# An antibody Fv against the small subunit of phosphomevalonate dehydratase

The target was the small subunit of an archaeal phosphomevalonate dehydratase: MKELNGRIISKGVVEGEAIISKSPISFLGGVNEEGIVTDKENELFGKSIANKIFVFPSGKGSTVGSYVIYGLAKRGLLKGMVNFESEPIVATGAILGKIPLVDKVNIDEIKDGDIVVVDGNTGTVKIKEQ

The starting binder was an antibody Fv: VH: QVQLVQSGAEVKKPGSSVKVSCKASGGIFDFLIISWVRQAPGQGLEYLGEVAPLIGLTNYNKKFKGRVTITADKSTSTAYMELSSLRSEDTAVYYCARLRGPGPLTKDTRAYWGQGTMVTVSS VL: DVVMTQSPLSLPVTLGQPASISCRSSQSVVLGDGNIMLNWFQQRPGQSPRRLIYKASNRDSGVPDRFSGSGSGTDFTLKISRVEAEDVGVYYCMQSAQTPLTFGQGTKLEIK

The predicted pose of the binder on its target:
């Protein structure tokens, strides 16, 4: 079991399968209300982040992105998040939606499909090995 | 149907501040992203910034160099815009407006504008 | 910031004739899902602005069908098929893809 240290952004502990975006994501226009990636330039296009740990380097875009994250949370479609850098838009959405989020994590150490534990109470991410 | 009603006209001296209110009725205030836009006499429209009441986040046009403060009071369904260090060039009509929605949290896509508030800055 | 540039800035038109207003953005205003965040507003003399077109080509409720919008990427057009006296005013494009929201300079439409 590998352990990564990061910064607490939003408290809570969750376990789930990682799904990874290699590029920054805009929640407005990039993820729909059902949790499907709609950004045609993103490698996850057409895939669902529902019930997964969403791993991405950073967000981008507008204040509306916080509302998208909040809405996904209220629909039970977002389990947890891990990134390198959380802008205020992403952080606020996670906190209001009560979605565990740890940032300042070297996300290159997480592989697509890894089972990870996001511990937003300690600021750690544990990777259950194959 | 959303309505945005603004406070009345103001006359201010250079160097002072002005605070304009924008009371919203109809709709759910937490989901109304309130933008502030001004229009100097005979000039075009200029965005000052916005507030998203549910999430408490603001965005500002950096051309105003920290002179603008935008807030929201959920208990009164009212947004405020305060412009400090007033100059004669700040003479304008100030509008509050809903120019974009909170994504999937509402199906209302309409734009709404307040009636405008004339702010005159003169010695 | 996204710079929005309109042309012409002044548009005298004969009543009943078509009118066309161009708007160009300094960067794409298209979201990842293909939605084009380009809006057109009309401001009649003495009034608050009113939205005519959203997402480049969608007519707002109550807007006459003589108004149409087109374009993609960075190059957009508002057309009025037959100008009426009530169309006098200033027309603005605006992008809402990113903050700050930015407007074109405005096009003043007049009946000559």
């Amino acid at each position: 079991m590998k352990e990564l240290n990061g910064r607490i952004i939003s408290k809570g502990v969750v376990e789930g399968e990682a799904i990874i975006s290699k590029s920054p994501i805009s929640f407005l226009g990039g993820v729909n209300e059902e949790g499907i990636v709609t950004d045609k330039e993103n490698e996850l296009f057409g895939k669902s982040i529902a019930n997964k740990i969403f791993v991405f380097p950073s967000g981008k875009g507008s204040t509306v992105g916080s509302y998208v994250i909040y809405g996904l949370a209220k629909r039970g479609l977002l389990k947890g998040m891990v990134n390198f850098e959380s802008e205020p838009i992403v952080a606020t959405g996670a906190i209001l939606g009560k979605i565990p989020l740890v940032d300042k994590v070297n996300i290159d150490e997480i592989k697509d499909g890894d089972i990870v534990v996001v511990d937003g109470n300690t600021g750690t991410v544990k990777i259950k090995e194959q | 149907q959303v309505q945005l009603v603004q406070s009345g006209a103001e006359v201010k001296k250079p160097g002072s501040s002005v605070k304009v209110s924008c009371k919203a009725s109809g709709g759910i205030f937490d989901f109304l992203i309130i933008s502030w836009v001004r229009q100097a006499p005979g000039q075009g429209l200029e965005y000052l910034g916005e507030v998203a009441p549910l999430i408490g986040l603001t965005n500002y046009n950096k051309k105003f160099k920290g002179r603008v403060t935008i807030t929201a009071d959920k208990s009164t369904s009212t947004a405020y815009m305060e412009l400090s260090s007033l100059r004669s060039e700040d003479t304008a009509v100030y509008y509050c407006a809903r120019l974009r929605g909170p994504g999937p949290l509402t199906k209302d896509t309409r734009a709404y504008w307040g009636q405008g508030t004339m702010v005159t800055v003169s010695s | 910031d996204v710079v929005m540039t309109q042309s012409p800035l002044s548009l005298p038109v004969t009543l009943g004739q078509p009118a066309s207003i161009s708007c160009r953005s300094s960067q794409s205003v298209v979201l990842g899902d293909g939605n084009i965040m380009l809006n057109w507003f009309q401001q009649r003399p003495g009034q608050s602005p009113r939205r005519l077109i959203y997402k480049a080509s969608n007519r707002d409720s109550g807007v006459p069908d003589r108004f149409s919008g087109s374009g993609s990427g960075t190059d957009f057009t508002l057309k009025i098929s037959r100008v009426e006296a009530e169309d006098v005013g200033v027309y603005y494009c605006m992008q809402s893809a990113q903050t700050p929201l930015t407007f074109g300079q405005g096009t003043k439409l007049e009946i000559k």

The site combined a helical surface, including Thr63, Val64, Tyr67, Tyr70, Pro88, Ile89, Thr92 and Leu96, with loops carrying Leu28, Gly29, Glu33 and Lys40. The heavy chain mainly covered the helices, while the light chain met the loops.

Binder residues carry H: or L: for the heavy or light chain, and target residues have no prefix. Numbering is sequential along each chain. Every structure and outcome here came from computation, not from an assay. Each trial was compared with the parent sequence, the best design up to that point.

## CDR-H2 and the helical surface

Trial 1, H:Leu57→Asn, probably left the binder holding the target far less tightly. Leucine had rested against Pro88 and Ile89, and the variant could not be placed with confidence. A polar amide presumably made a poor partner for these nonpolar side chains.

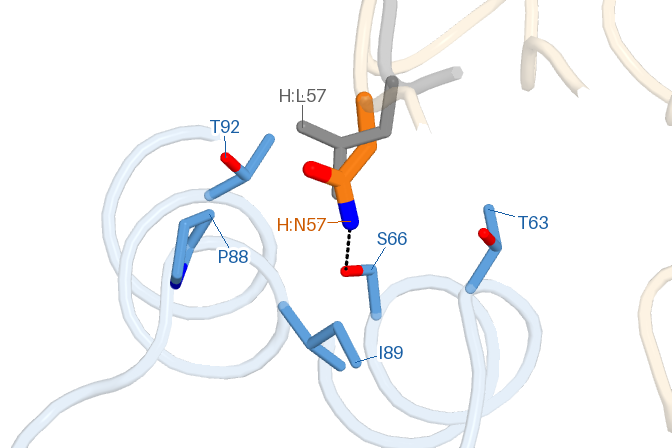
H:Leu57→Asn near Pro88 and Ile89, with the old side chain gray, the new one orange and target residues blue. The close-ups each come from a single predicted structure, whose polar contacts are dashed; the text goes by what most predictions agree on, which may be fewer bonds.

Under H:Ile55→Phe, in trial 2, the predicted interface became much stronger. Phenylalanine kept isoleucine's contacts with Ser66, Tyr67, Thr92 and Leu96, and exchanged Thr63 for Tyr70. Elsewhere, H:Leu54 reached Leu96 and H:Leu105 reached Gly71, while H:Pro104 left Val68. The larger ring probably filled this tyrosine-lined surface better. The change was carried forward.

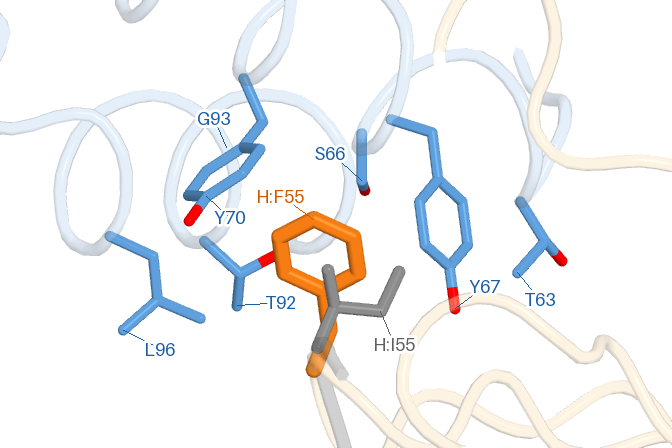
H:Ile55→Phe among Ser66, Tyr67, Tyr70, Thr92 and Leu96.

What H:Leu57→Lys did in trial 3 was reduce predicted binding sharply. Leucine had touched Thr63, Pro88 and Ile89, whereas the lysine variant gave no reliable pose. Burying a charge against this largely nonpolar patch was the likely cost.

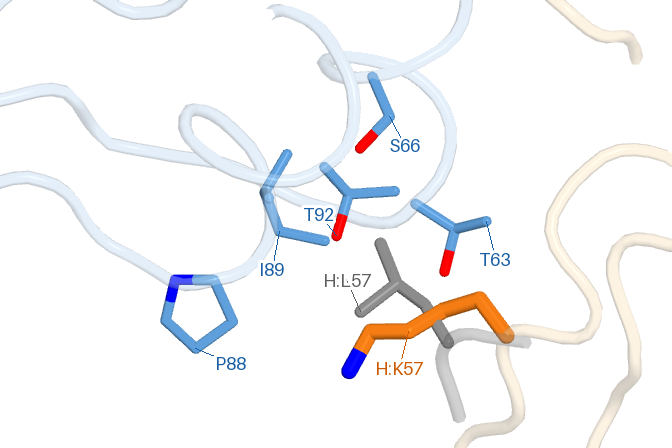
H:Leu57→Lys beside Thr63, Pro88 and Ile89.

With H:Leu54→Ile introduced in trial 4, computed affinity fell steeply. Isoleucine still met Tyr67 and Tyr70 but lost Leu96. New contacts from H:Ile33 to Val64 and H:Leu57 to Thr92 did not compensate. Since leucine and isoleucine are isomers, the result suggested that the position of the branch mattered.

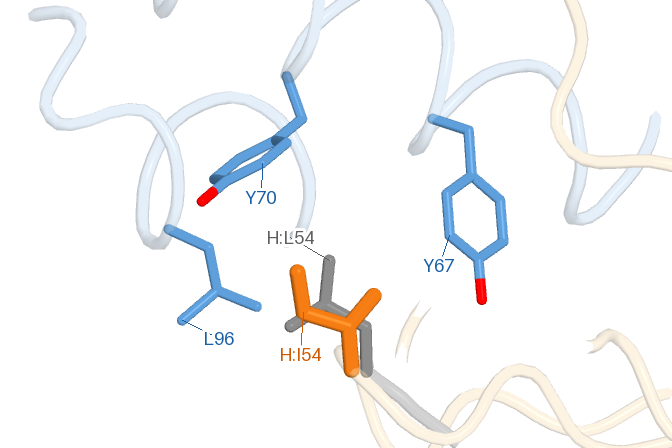
H:Leu54→Ile with Tyr67, Tyr70 and Leu96.

## CDR-H3 and CDR-H1 around Val64 and Tyr67

In trial 5, the H:Arg100→Pro variant was predicted to be a far worse binder than the parent sequence. Arginine had hydrogen-bonded to Ser62 and lain against Val64, and no dependable complex emerged without it. Proline cannot supply that side-chain bond and may also have distorted the loop.

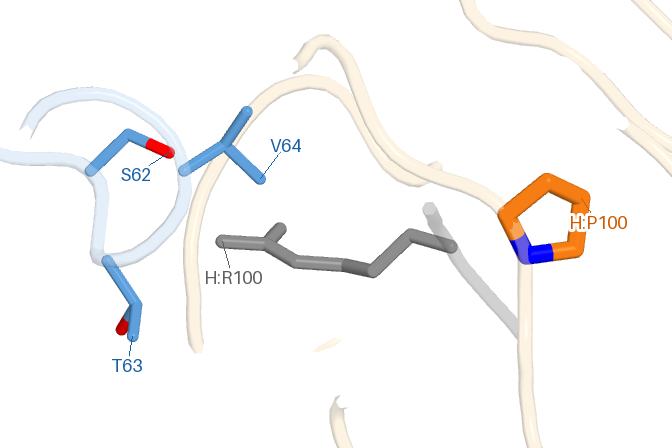
H:Arg100→Pro, laid onto the earlier design's pose, near Ser62, Thr63 and Val64.

Trial 6 built H:Phe31→Ala from the parent sequence, giving a much weaker binder in the model. The ring had leaned on Tyr67, which alanine only grazed. The contacts from H:Leu54 to Leu96 and H:Leu105 to Gly71 also disappeared, although H:Ile33 gained Val64 and H:Pro104 gained Val68. A methyl group was apparently too small to cover the tyrosine.

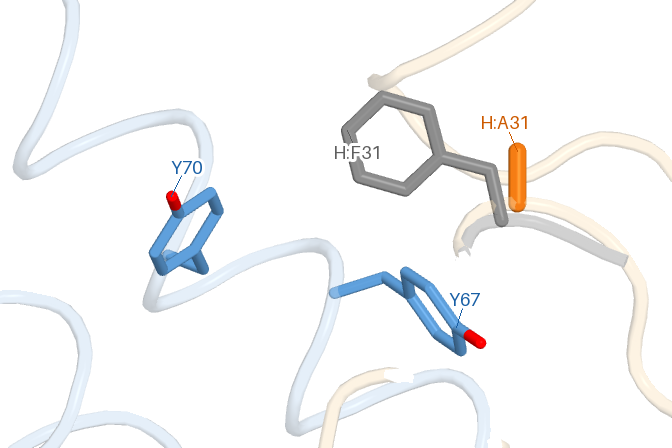
H:Phe31→Ala beside Tyr67 and Tyr70.

## CDR-L1 and the target loops

Trial 7, L:Gly32→Tyr, probably loosened the binder's predicted hold. Tyrosine reached Ser26, Asp39 and Lys60 and hydrogen-bonded to Lys60. However, glycine's backbone hydrogen bond with Lys40 was lost, as was the contact between L:Asp33 and Thr38. Glycine may have permitted a close backbone fit worth more than the added side-chain contacts.

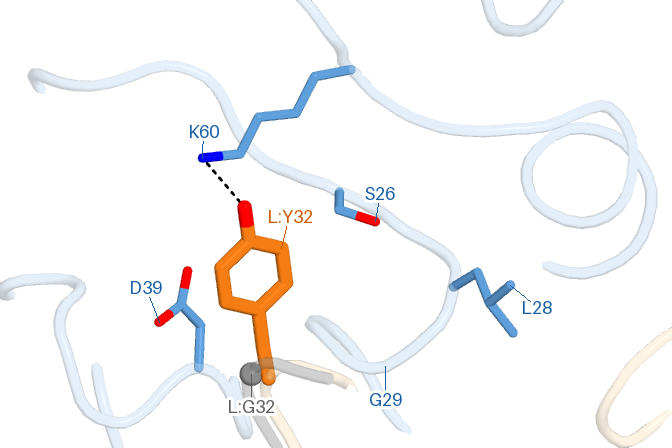
L:Gly32→Tyr with Ser26, Asp39 and Lys60.

Under L:Leu31→Ile, in trial 8, the modelled interface became weaker. Both side chains touched Leu28 and Gly29, and H:Leu57 gained Thr92, but L:Gly32 lost its bond to Lys40 and L:Asp33 lost Thr38. Branching next to the backbone may have shifted these neighbours out of position.

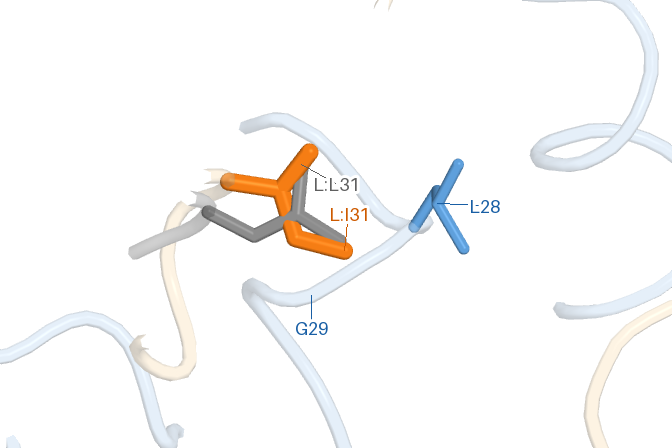
L:Leu31→Ile against Leu28 and Gly29.

## The heavy chain at Pro88 and Glu33

The effect of H:Leu57→Trp in trial 9 was to reduce predicted binding greatly. Tryptophan kept Thr63, Pro88 and Ile89 and added Thr92, while H:Pro104 gained Val68. H:Glu50 lost its hydrogen bond to Thr63, which bonded to H:Arg100 instead, so the bulky ring may have disturbed its surroundings. Together with asparagine and lysine, this pointed to a need for a medium-sized nonpolar residue.

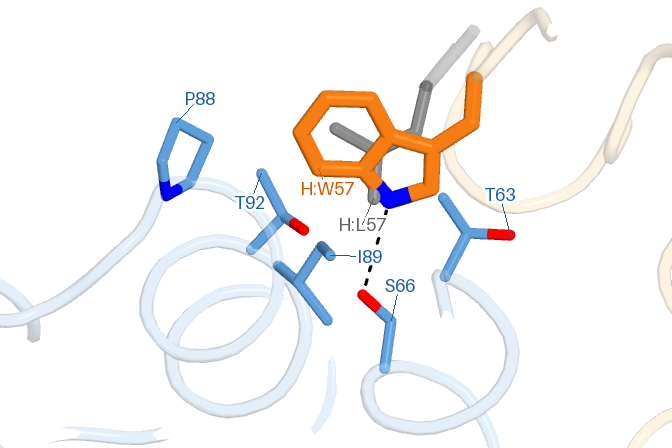
H:Leu57→Trp near Thr63, Pro88, Ile89 and Thr92.

With H:Pro104→Arg introduced in trial 10, expected affinity held roughly steady. Arginine touched Glu33, as proline had, and added a salt bridge to it. The cost of stripping water from both charges may have cancelled their attraction. The parent sequence kept proline.

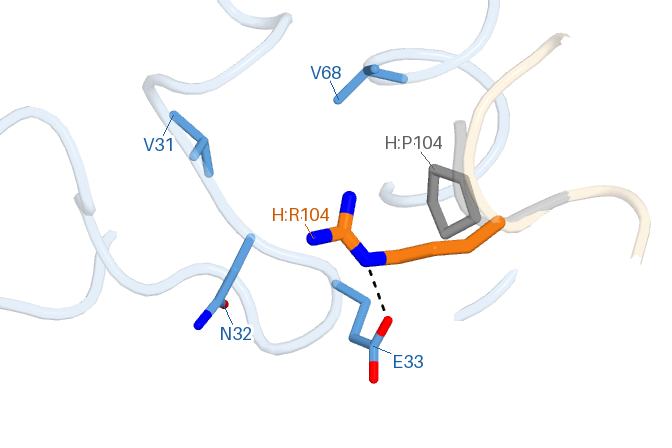
H:Pro104→Arg near Asn32, Glu33 and Val68.

## Hydrogen bonds at Gly29 and Thr63

In trial 11, the L:Asp33→Tyr variant was computed to be a far worse binder than the parent sequence. Aspartate had sat against Gly29 and Thr38, with a backbone hydrogen bond to Gly29. The variant's placement was uncertain, but a large ring plausibly obstructed so close an approach.

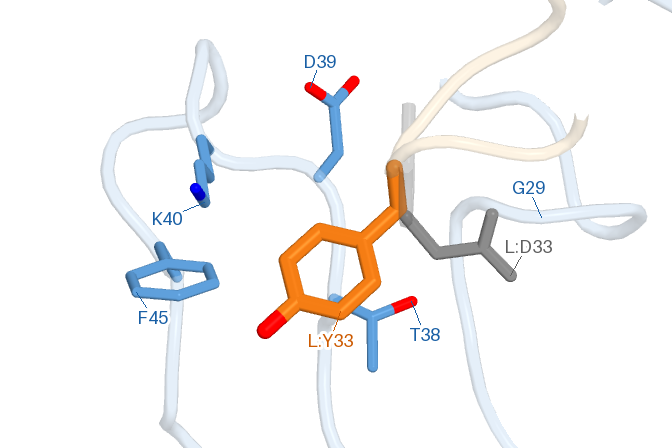
L:Asp33→Tyr with Gly29, Thr38, Asp39 and Lys40.

Trial 12 built H:Glu50→Ile from the parent sequence, and it was much the weaker binder in the prediction. Glutamate had hydrogen-bonded to Thr63, which isoleucine scarcely reached. H:Leu57 also lost Pro88 and Ile89, and H:Leu54 lost Leu96. The polar contact may therefore have helped seat the nonpolar side chains of CDR-H2.

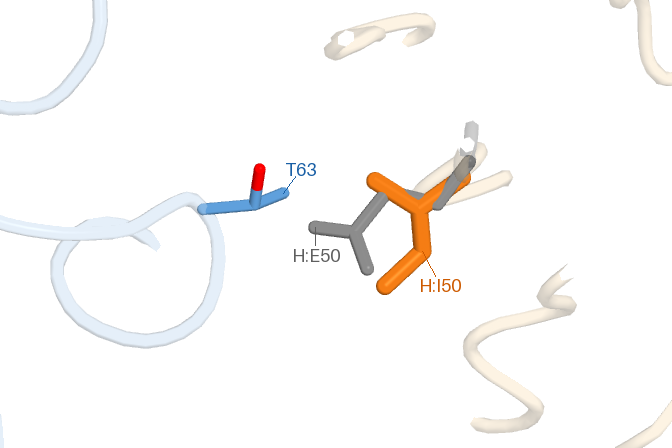
H:Glu50→Ile beside Thr63.

## Side-chain packing at Tyr70 and Leu28

Trial 13, H:Leu105→Ile, probably left the binder attached about as tightly in the model. Leucine had met Tyr67, Tyr70 and Gly71, whereas isoleucine met only Tyr70. The contacts did not explain this tolerance. Leucine stayed in the parent sequence.

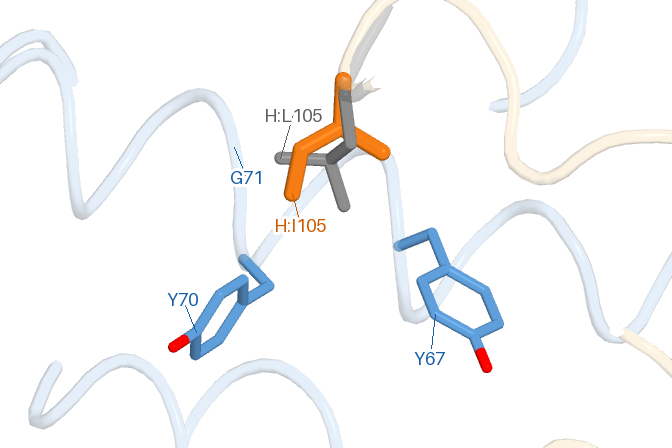
H:Leu105→Ile with Tyr67, Tyr70 and Gly71.

Under L:Leu31→Asp, in trial 14, the predicted interface became far weaker. Leucine had covered Leu28 and Gly29, and the variant found no trustworthy pose. A carboxylate probably suited this nonpolar spot poorly, consistent with the milder penalty for isoleucine, which altered only the shape.

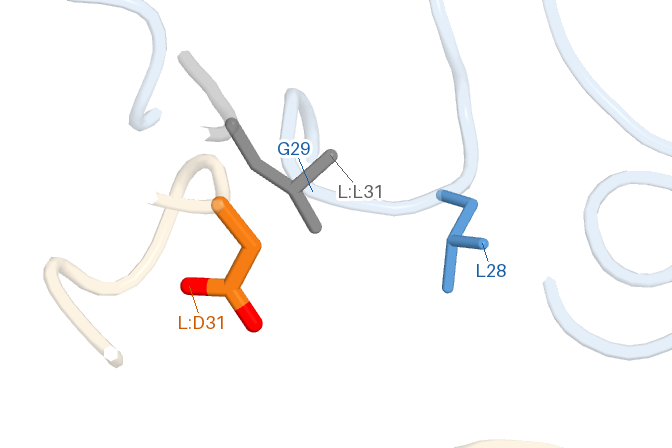
L:Leu31→Asp beside Leu28 and Gly29.

## The CDR-H3 loop

What H:Pro104→Phe did in trial 15 was improve predicted binding. Proline had touched only Glu33, while phenylalanine also extended to Val68 and Gly71. Glycine leaves room on a helix surface, and covering it with a flat ring seemed more useful than arginine's salt bridge. The change entered the parent sequence.

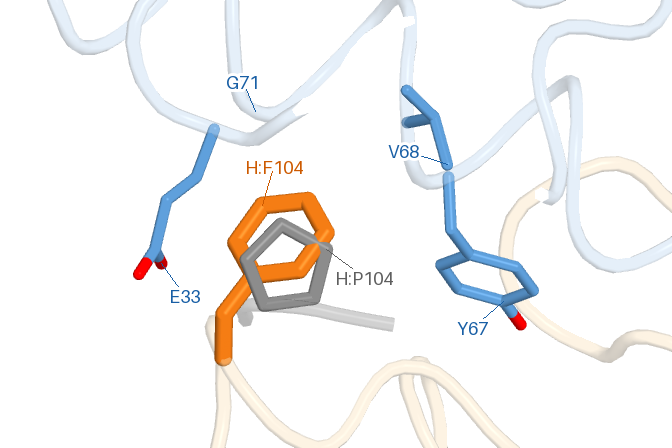
H:Pro104→Phe with Glu33, Tyr67, Val68 and Gly71.

With H:Phe104→Leu introduced in trial 16, computed affinity fell. Leucine retained Glu33 but lost Val68 and Gly71. Nonpolar character was apparently insufficient without the ring's reach and breadth, and phenylalanine stayed.

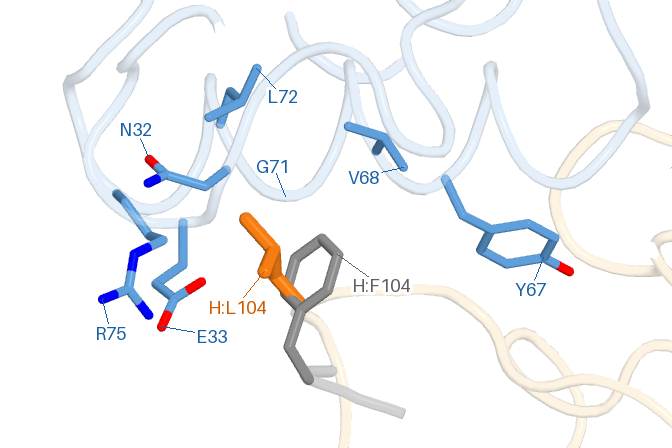
H:Phe104→Leu near Glu33, Val68, Gly71 and Arg75.

In trial 17, the H:Gly101→Pro variant was predicted to be a better binder than the parent sequence. Glycine had made no consistent target contact, and proline only brushed Val64. Elsewhere, H:Phe55 gained Gly93 and H:Phe104 gained Arg75. Proline restricts the backbone, so it may have acted indirectly by holding the loop in a favorable shape. The change was kept.

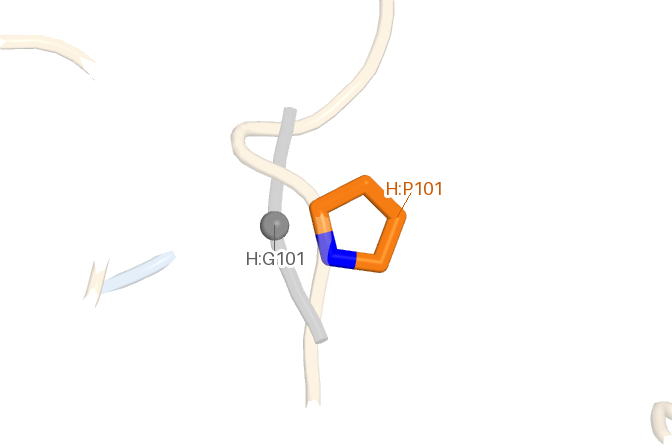
H:Gly101→Pro, with no target residue close enough to be drawn.

## The whole interface

The best design combined H:Ile55→Phe, H:Pro104→Phe and H:Gly101→Pro. Its interface was modelled with confidence, and its predicted binding was far better than that of the starting design.

Its sequence was: VH: QVQLVQSGAEVKKPGSSVKVSCKASGGIFDFLIISWVRQAPGQGLEYLGEVAPLFGLTNYNKKFKGRVTITADKSTSTAYMELSSLRSEDTAVYYCARLRPPGFLTKDTRAYWGQGTMVTVSS VL: DVVMTQSPLSLPVTLGQPASISCRSSQSVVLGDGNIMLNWFQQRPGQSPRRLIYKASNRDSGVPDRFSGSGSGTDFTLKISRVEAEDVGVYYCMQSAQTPLTFGQGTKLEIK

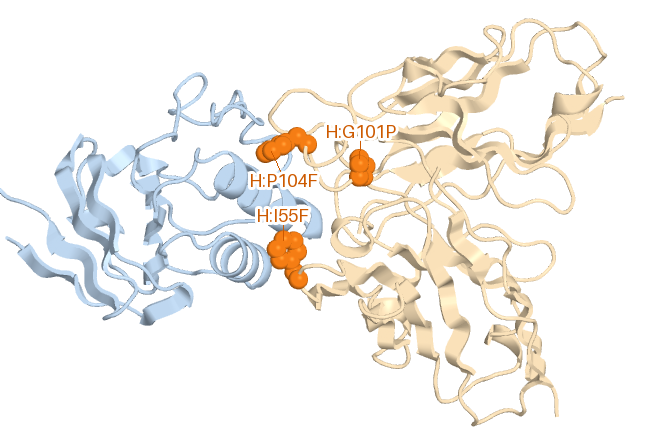
The final complex, with the target pale blue, the binder pale orange and side chains that differ from the start as orange spheres.

The predictions favored broad nonpolar coverage of the target's helices. Aromatic rings did best at H:31 against Tyr67 and Tyr70, at H:55 between those tyrosines and Leu96, and at H:104 across Glu33, Val68, Gly71, Leu72 and Arg75. Leucine was preferred at H:54 and H:57, while H:105 accepted leucine or isoleucine. Around this core, they favored a hydrogen-bonding glutamate at H:50 for Thr63, arginine at H:100 beside Val64, and proline at H:101.

At the target's loops, the predictions favored leucine at L:31, followed by the compact L:Gly32 and L:Asp33, whose backbones bonded to Lys40 and Gly29. They argued against polar or charged groups facing Pro88, Ile89 or Leu28, isoleucine at H:54 or L:31, proline at H:100, and bulky rings at H:57, L:32 or L:33, even where a ring added contacts.